Q: The target is a DUF7674 domain-containing protein from Streptosporangiaceae, possibly a single domain of it: MTYEDVVDRFVQEVPEFTSVWREHVADNGEVLPHVLFWHVTTFVLDAHERGDQKLVERCLDFLERALQSADVRVRELVGTSFVYSVGPWDSAVRDFIGTWPPLLREQAAHDGWQATEPRNKMR

The starting binder is a nanobody: EVQLVESGGGLVQPGGSLTLSCAASGFTVERYHMAWYRQAPGKKRELVAFIFIGGFPEYMDSVKGRFTISRDNAKNSVYLQMNSLRAEDTAVYYCAAMDTKTPDGSWGQGTLVTVSS

Folding the sequences together gives this model.
């Protein structure tokens, strides 16, 4: 997975994102990967809010694999334009981030995400 | 009240430079994604440059290497340095502040840049 193919791979694996991708290209005349991945953030949060758990899982599984890329530009894309844009410091997304795959969750922790209080874990 | 005020537009010859400024009030620019958009006559508004809340910039290919977006948190302002200007850069330029989770945002009234010999 490279910076040059990551957007195409995401649309192939998450075809529900195609309309967002088309609008982005129509508006800008080109793909701007960081801006588009900011739109991936909105797409994932909207899916989560409406309870489309399978769609959320497919998106997060892709993003988790992207964090394993040998291309540092791909890892930076996911970390800055997706993880940071979710707002890991915000309590409104705390429980949602807690369900994330481990690399995404660790990135969020570096950006201010905190798990539930230790006493909550003792129940 | 959220307010964005653009300035620095004007008439410039091809190959010239301009610096656009965007002064923000009612919010802290550091806490938002900030962007410059432009709209040429008869065309839709297009993104020019984006600076994410963490400070990472992204540019459309046609301006990459010629334009630089920057943020000055002490002045609560965003800038667009435009070098090597071309006729196709002629447009009204808008500053925008974007919520980190949604593309909806607040916009200024724009500043006109005209590149003409």
């Amino acid at each position: 997975m490279t910076y040059e193919d990551v957007v195409d791979r995401f649309v192939q694996e998450v075809p529900e994102f195609t309309s967002v991708w088309r609008e982005h290209v129509a508006d800008n005349g080109e793909v701007l990967p960081h801006v588009l991945f900011w739109h991936v953030t909105t797409f994932v949060l909207d899916a989560h809010e409406r309870g489309d758990q399978k769609l959320v899982e497919r998106c997060l599984d892709f993003l988790e694999r992207a964090l394993q890329s040998a291309d540092v530009r791909v890892r930076e894309l996911v970390g800055t334009s997706f993880v940071y844009s979710v707002g890991p410091w915000d309590s409104a997304v705390r429980d949602f981030i807690g369900t994330w795959p481990p690399l995404l969750r660790e990135q969020a922790a570096h950006d201010g995400w905190q798990a539930t209080e230790p006493r909550n874990k003792m129940r | 009240e959220v307010q964005l005020v653009e300035s620095g537009g004007g008439l410039v010859q091809p190959g010239g430079s301009l610096t656009l400024s965007c002064a923000a009030s009612g919010f802290t620019v550091e806490r938002y994604h900030m962007a410059w958009y432009r709209q040429a006559p008869g065309k839709k508004r297009e993104l020019v440059a984006f600076i994410f809340i963490g400070g990472f910039p992204e540019y459309m290919d046609s301006v990459k290497g010629r334009f630089t977006i920057s943020r000055d948190n002490a002045k609560n302002s965003v800038y667009l340095q435009m070098n090597s200007l071309r006729a196709e850069d002629t447009a009204v330029y808008y500053c925008a502040a974007m919520d980190t989770k949604t593309p909806d945002g607040s916009w200024g009234q724009g500043t006109l840049v005209t590149v003409s010999s």

Where do they meet?

A: On a mostly helical surface. The nanobody's CDR2 lies against target L32 to W38 and E76 to W89, while CDR3 reaches target W38 and D90. Numbering is sequential along each chain and follows no antibody scheme. All structures and binding effects here are computed, not measured.

Q: The first candidate carries E58→V in CDR2. What happens?

A: Binder E58 rests against target L32, P33 and H34 and hydrogen-bonds to the backbone of H34 and V35. Valine is expected to hurt badly. The model cannot place this candidate reliably, but the likely cost is those hydrogen bonds, which a hydrocarbon side chain cannot make.

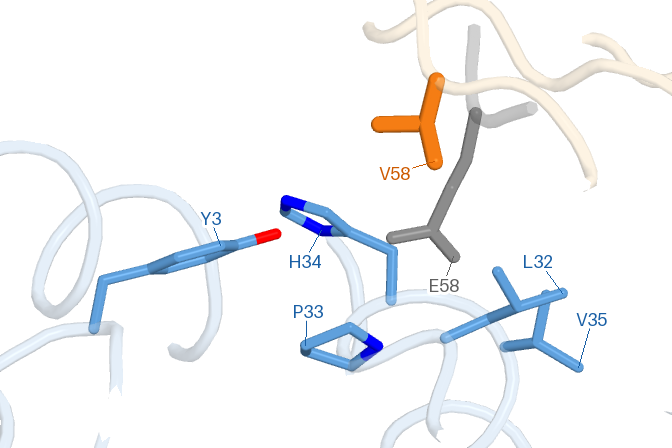
Binder E58→V near target L32, P33, H34 and V35, with the old side chain gray, the new one orange and target residues blue. Only one of the repeated predictions is pictured each time, with dashes for its possible hydrogen bonds; the text goes by what most predictions agree on, which may be fewer bonds.

Q: What about I53→E, in the same loop?

A: Binder I53 sits against target Y84 and W89. Predicted affinity decreases sharply. No dependable structure emerges, though a charged group is presumably a poor partner for two aromatic rings.

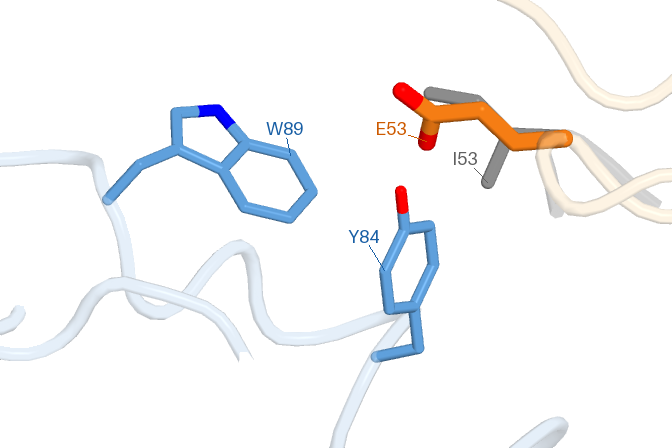
Binder I53→E, overlaid on the earlier design's pose, beside target Y84 and W89.

Q: And T100→Q in CDR3?

A: Binder T100 hydrogen-bonds through its backbone to target W38. This candidate is expected to be a weaker binder than the start. Glutamine only grazes target W38, T41, T42, L45 and S85, and the backbone bond is gone. The longer side chain may keep the loop from settling closely.

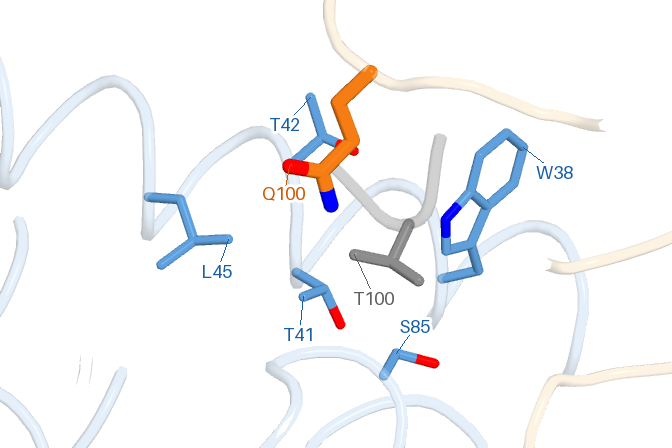
Binder T100→Q among target W38, T41, T42, L45 and S85, with the old binder overlaid on the new pose.

Q: How does K101→R fare, next door?

A: Binder K101 forms a salt bridge with target D90. Predicted affinity increases greatly, making this the best design so far, and R101 is carried forward. Arginine keeps the salt bridge, lies against target L45, V86 and D90, and hydrogen-bonds to the backbone of V86. Its own backbone bonds to target T42, and that of binder D99 to target W38. Its longer reach and broad guanidinium group probably let it serve several partners at once.

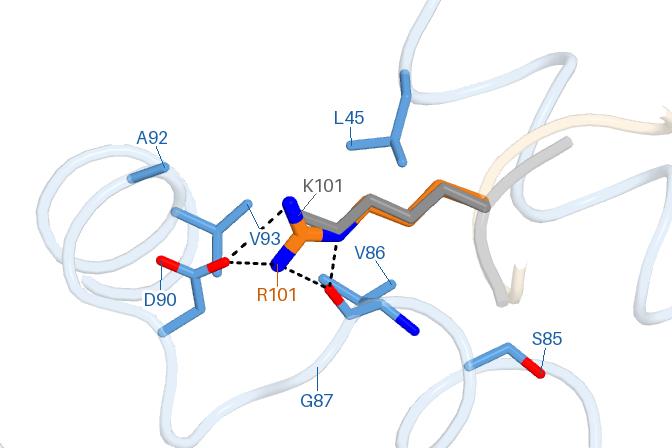
Binder K101→R with target residues including L45, V86, D90 and V93.

Q: What does E58→T do on that background?

A: It replaces the glutamate that bonds to the backbone of target H34 and V35. By the model, the candidate is far less likely to bind, and its placement is uncertain. Threonine can form hydrogen bonds, but it is neutral and probably too short for these.

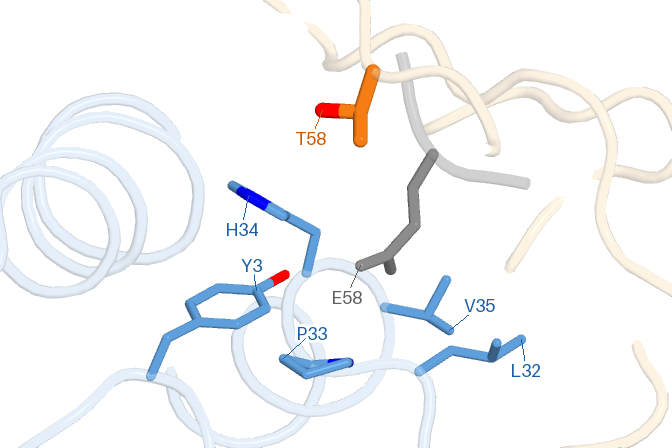
Binder E58→T near target Y3 and L32 to V35.

Q: And I53→V?

A: The binder's isoleucine touches both target Y84 and W89. The replacement is predicted to be very damaging. Valine reaches only Y84, and a hydrogen bond from binder T100 to the backbone of target S85 also disappears. Although just one carbon smaller, valine seems unable to span the aromatic pair.

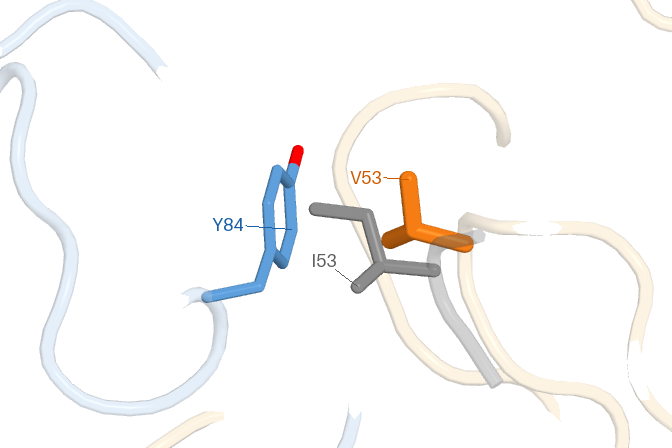
Binder I53→V beside target Y84, with the old binder overlaid on the new pose.

Q: What comes of E58→D?

A: Binder E58 offers its carboxylate to the target backbone at H34 and V35. With aspartate, predicted affinity decreases steeply. There is no trustworthy complex to inspect, but since the charge is unchanged, the result suggests that reach matters.

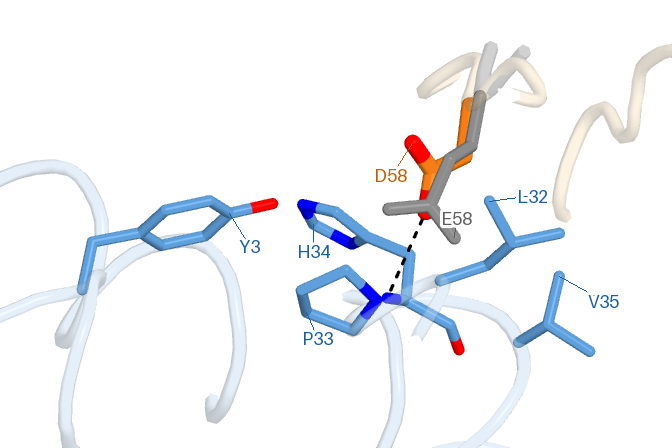
Binder E58→D near target Y3 and L32 to V35.

Q: And E58→R?

A: Besides making its backbone bonds, the glutamate fits against target L32, P33 and H34. This candidate is expected to be a much weaker binder, and the model settles on no clear arrangement. Arginine is bulkier and donates hydrogen bonds where the target backbone appears to need an acceptor.

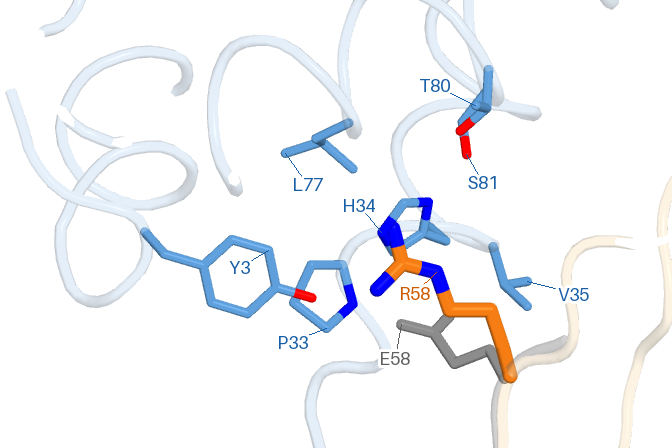
Binder E58→R, overlaid on the earlier design's pose, with target residues including H34, V35, T80 and S81.

Q: What is the effect of R101→D?

A: Binder R101 pairs with target D90 and contacts T42, L45 and V86. Aspartate is expected to hurt severely. Its contacts cannot be read with confidence, but a short acidic side chain would likely repel D90 and leave the nonpolar residues uncovered.

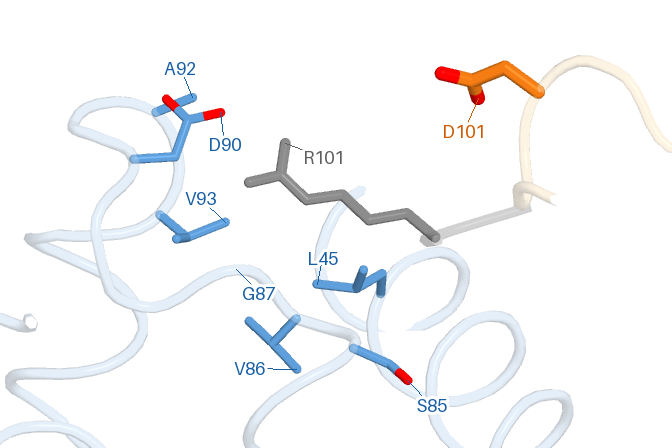
Binder R101→D, overlaid on the earlier design's pose, near target L45, V86, D90 and V93.

Q: How about G54→Y in CDR2?

A: Binder G54 makes only faint contact with target Y84. The model rates the tyrosine candidate much less likely to bind. It yields no reliable pose, so the cause is unclear, though the ring may be too large for the space beside Y84.

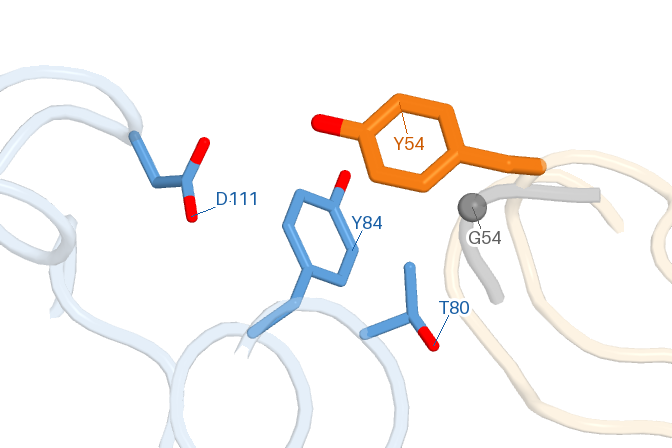
Binder G54→Y with target T80, Y84 and D111.

Q: And P103→G in CDR3?

A: Binder P103 lightly brushes target W38, H39 and T42. The replacement is predicted to be highly advantageous, so G103 joins R101 in the best design so far. Glycine only skims W38 and T42, and the backbone bond from binder D99 to target W38 is lost, so the contacts do not explain the gain. Removing proline's constraint might let the loop adopt a more comfortable shape.

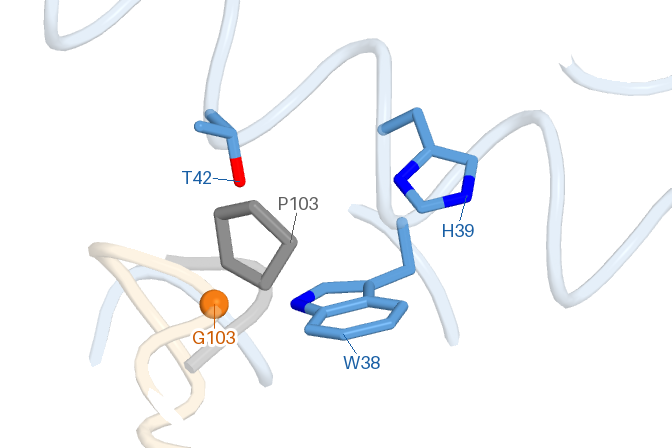
Binder P103→G near target W38, H39 and T42.

Q: What happens with Y59→K?

A: Binder Y59, in CDR2, has just a glancing contact with target L32. Predicted affinity decreases greatly, and the binding geometry becomes uncertain. So slight a contact hardly accounts for that. The tyrosine may instead support the nanobody's own structure around E58.

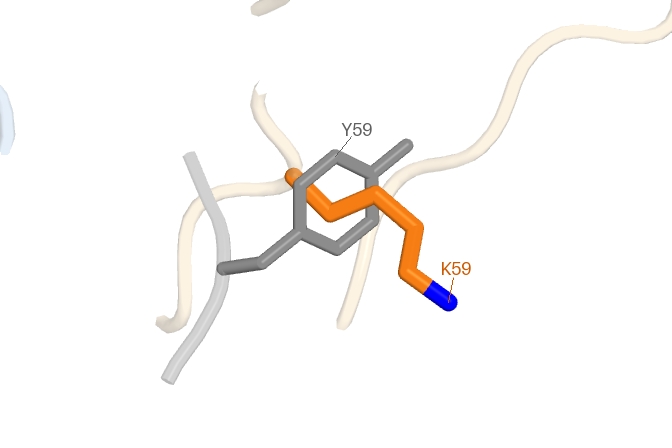
Binder Y59→K, with no target residue close enough to be drawn.

Q: And F50→N?

A: Binder F50, also in CDR2, presses against target V35 and W38. Asparagine is predicted to be strongly damaging. The model offers no convincing complex, but a small polar amide probably cannot cover this hydrophobic patch as the ring does.

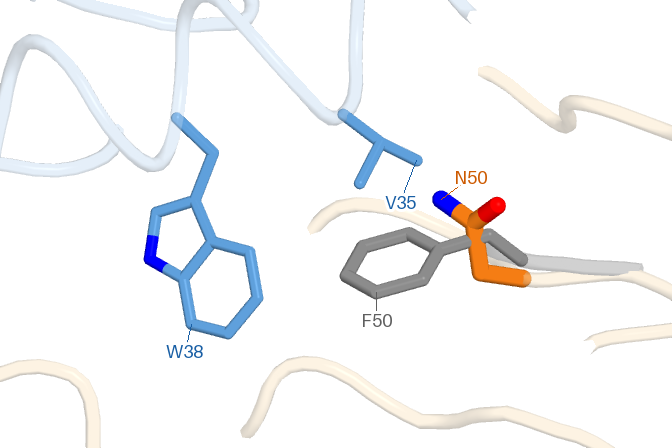
Binder F50→N, overlaid on the earlier design's pose, beside target V35 and W38.

Q: How does R101→I turn out?

A: In the best design so far, binder R101 lies along target L45, V86 and V93, hydrogen-bonds with T42 and V86, and pairs with D90. The isoleucine candidate is expected to be a far weaker binder. It retains contact with L45 and V86 but loses V93, the hydrogen bonds and the salt bridge. Nonpolar contact alone appears insufficient here.

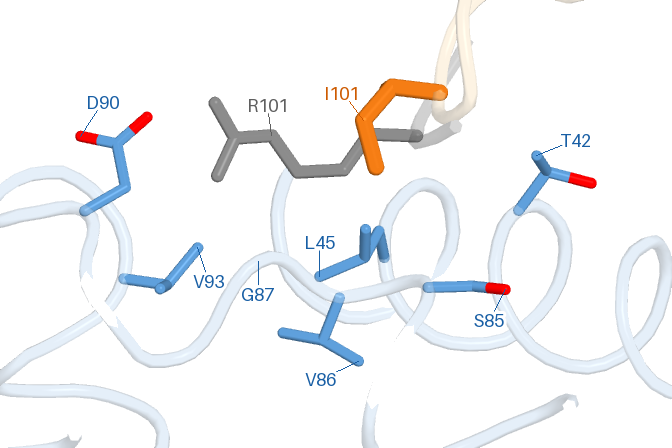
Binder R101→I with target residues including T42, L45, V86, D90 and V93.

Q: What about F56→L in CDR2?

A: Binder F56 leans on target H34 and E76. The replacement is expected to hurt. Leucine keeps H34 but no longer reaches E76, so it seems to fill only part of the ring's space.

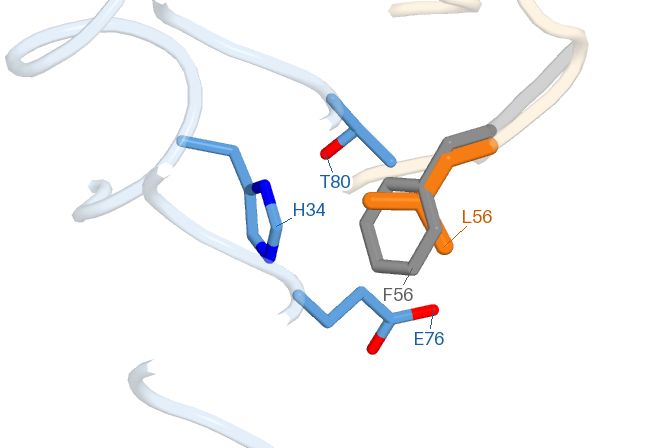
Binder F56→L near target H34, E76 and T80.

Q: And F56→T?

A: This removes the same ring from target H34 and E76. Predicted affinity decreases by a wide margin. Threonine makes only marginal contact with target H34 and T80. Together with leucine, it suggests that the penalty grows as this side chain becomes smaller and less hydrophobic.

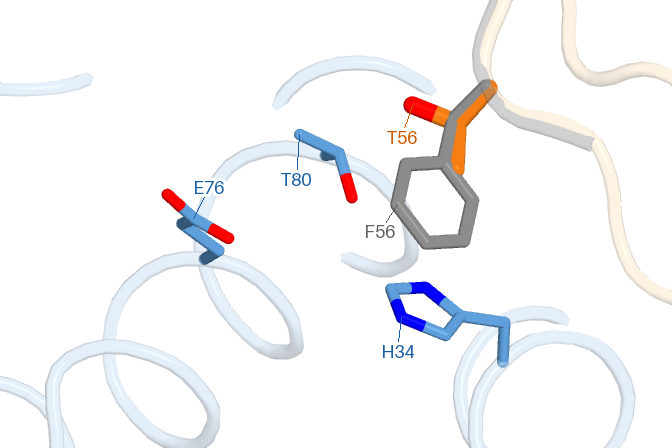
Binder F56→T near target H34, E76 and T80.

Q: What does G54→N do?

A: The binder's glycine has no side chain and scarcely meets target Y84. Asparagine is expected to help, and it is kept in the best design so far. It hydrogen-bonds to target T80 and nestles against T80 and Y84, while binder F52 also gains contact with T80. A compact polar group apparently suits a space that tyrosine may overfill.

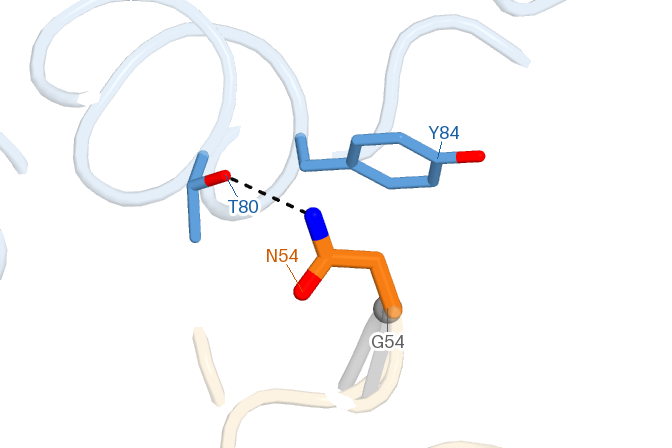
Binder G54→N beside target T80 and Y84.

Q: Which design ranks highest overall?

A: The one combining G54→N, K101→R and P103→G: EVQLVESGGGLVQPGGSLTLSCAASGFTVERYHMAWYRQAPGKKRELVAFIFINGFPEYMDSVKGRFTISRDNAKNSVYLQMNSLRAEDTAVYYCAAMDTRTGDGSWGQGTLVTVSS

It is expected to be a much stronger binder than the start, and its interface is predicted with confidence.

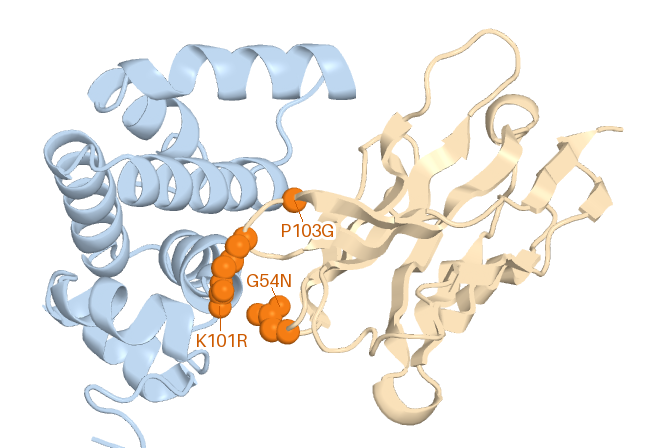
The whole final complex, with the target pale blue, the binder pale orange and the replacements G54→N, K101→R and P103→G as orange spheres.

Q: So what does this target want from a binder?

A: The predictions favor a hydrophobic center with well-placed polar contacts around it. Binder H33, F50, F52 and M98 gather around target W38, although only F50 is varied among them. Isoleucine at binder position 53 spans target Y84 and W89, and phenylalanine at 56 covers target H34, E76 and T80.

For the polar contacts, they favor glutamate at binder position 58, reaching the backbone of target H34 and V35, and arginine at 101, pairing with target D90 while covering L45, V86 and V93. Asparagine at binder position 54 adds a hydrogen bond to target T80. In CDR3, threonine is preferred to glutamine at 100, and glycine to proline at 103.

On the binder, the predictions argue against smaller or polar side chains at 50, 53 and 56, a bulky ring at 54, lysine at 59, and an acidic or purely nonpolar residue at 101. Every replacement tried at 58 is disfavored, and even changes as conservative as E58→D and I53→V carry large predicted costs.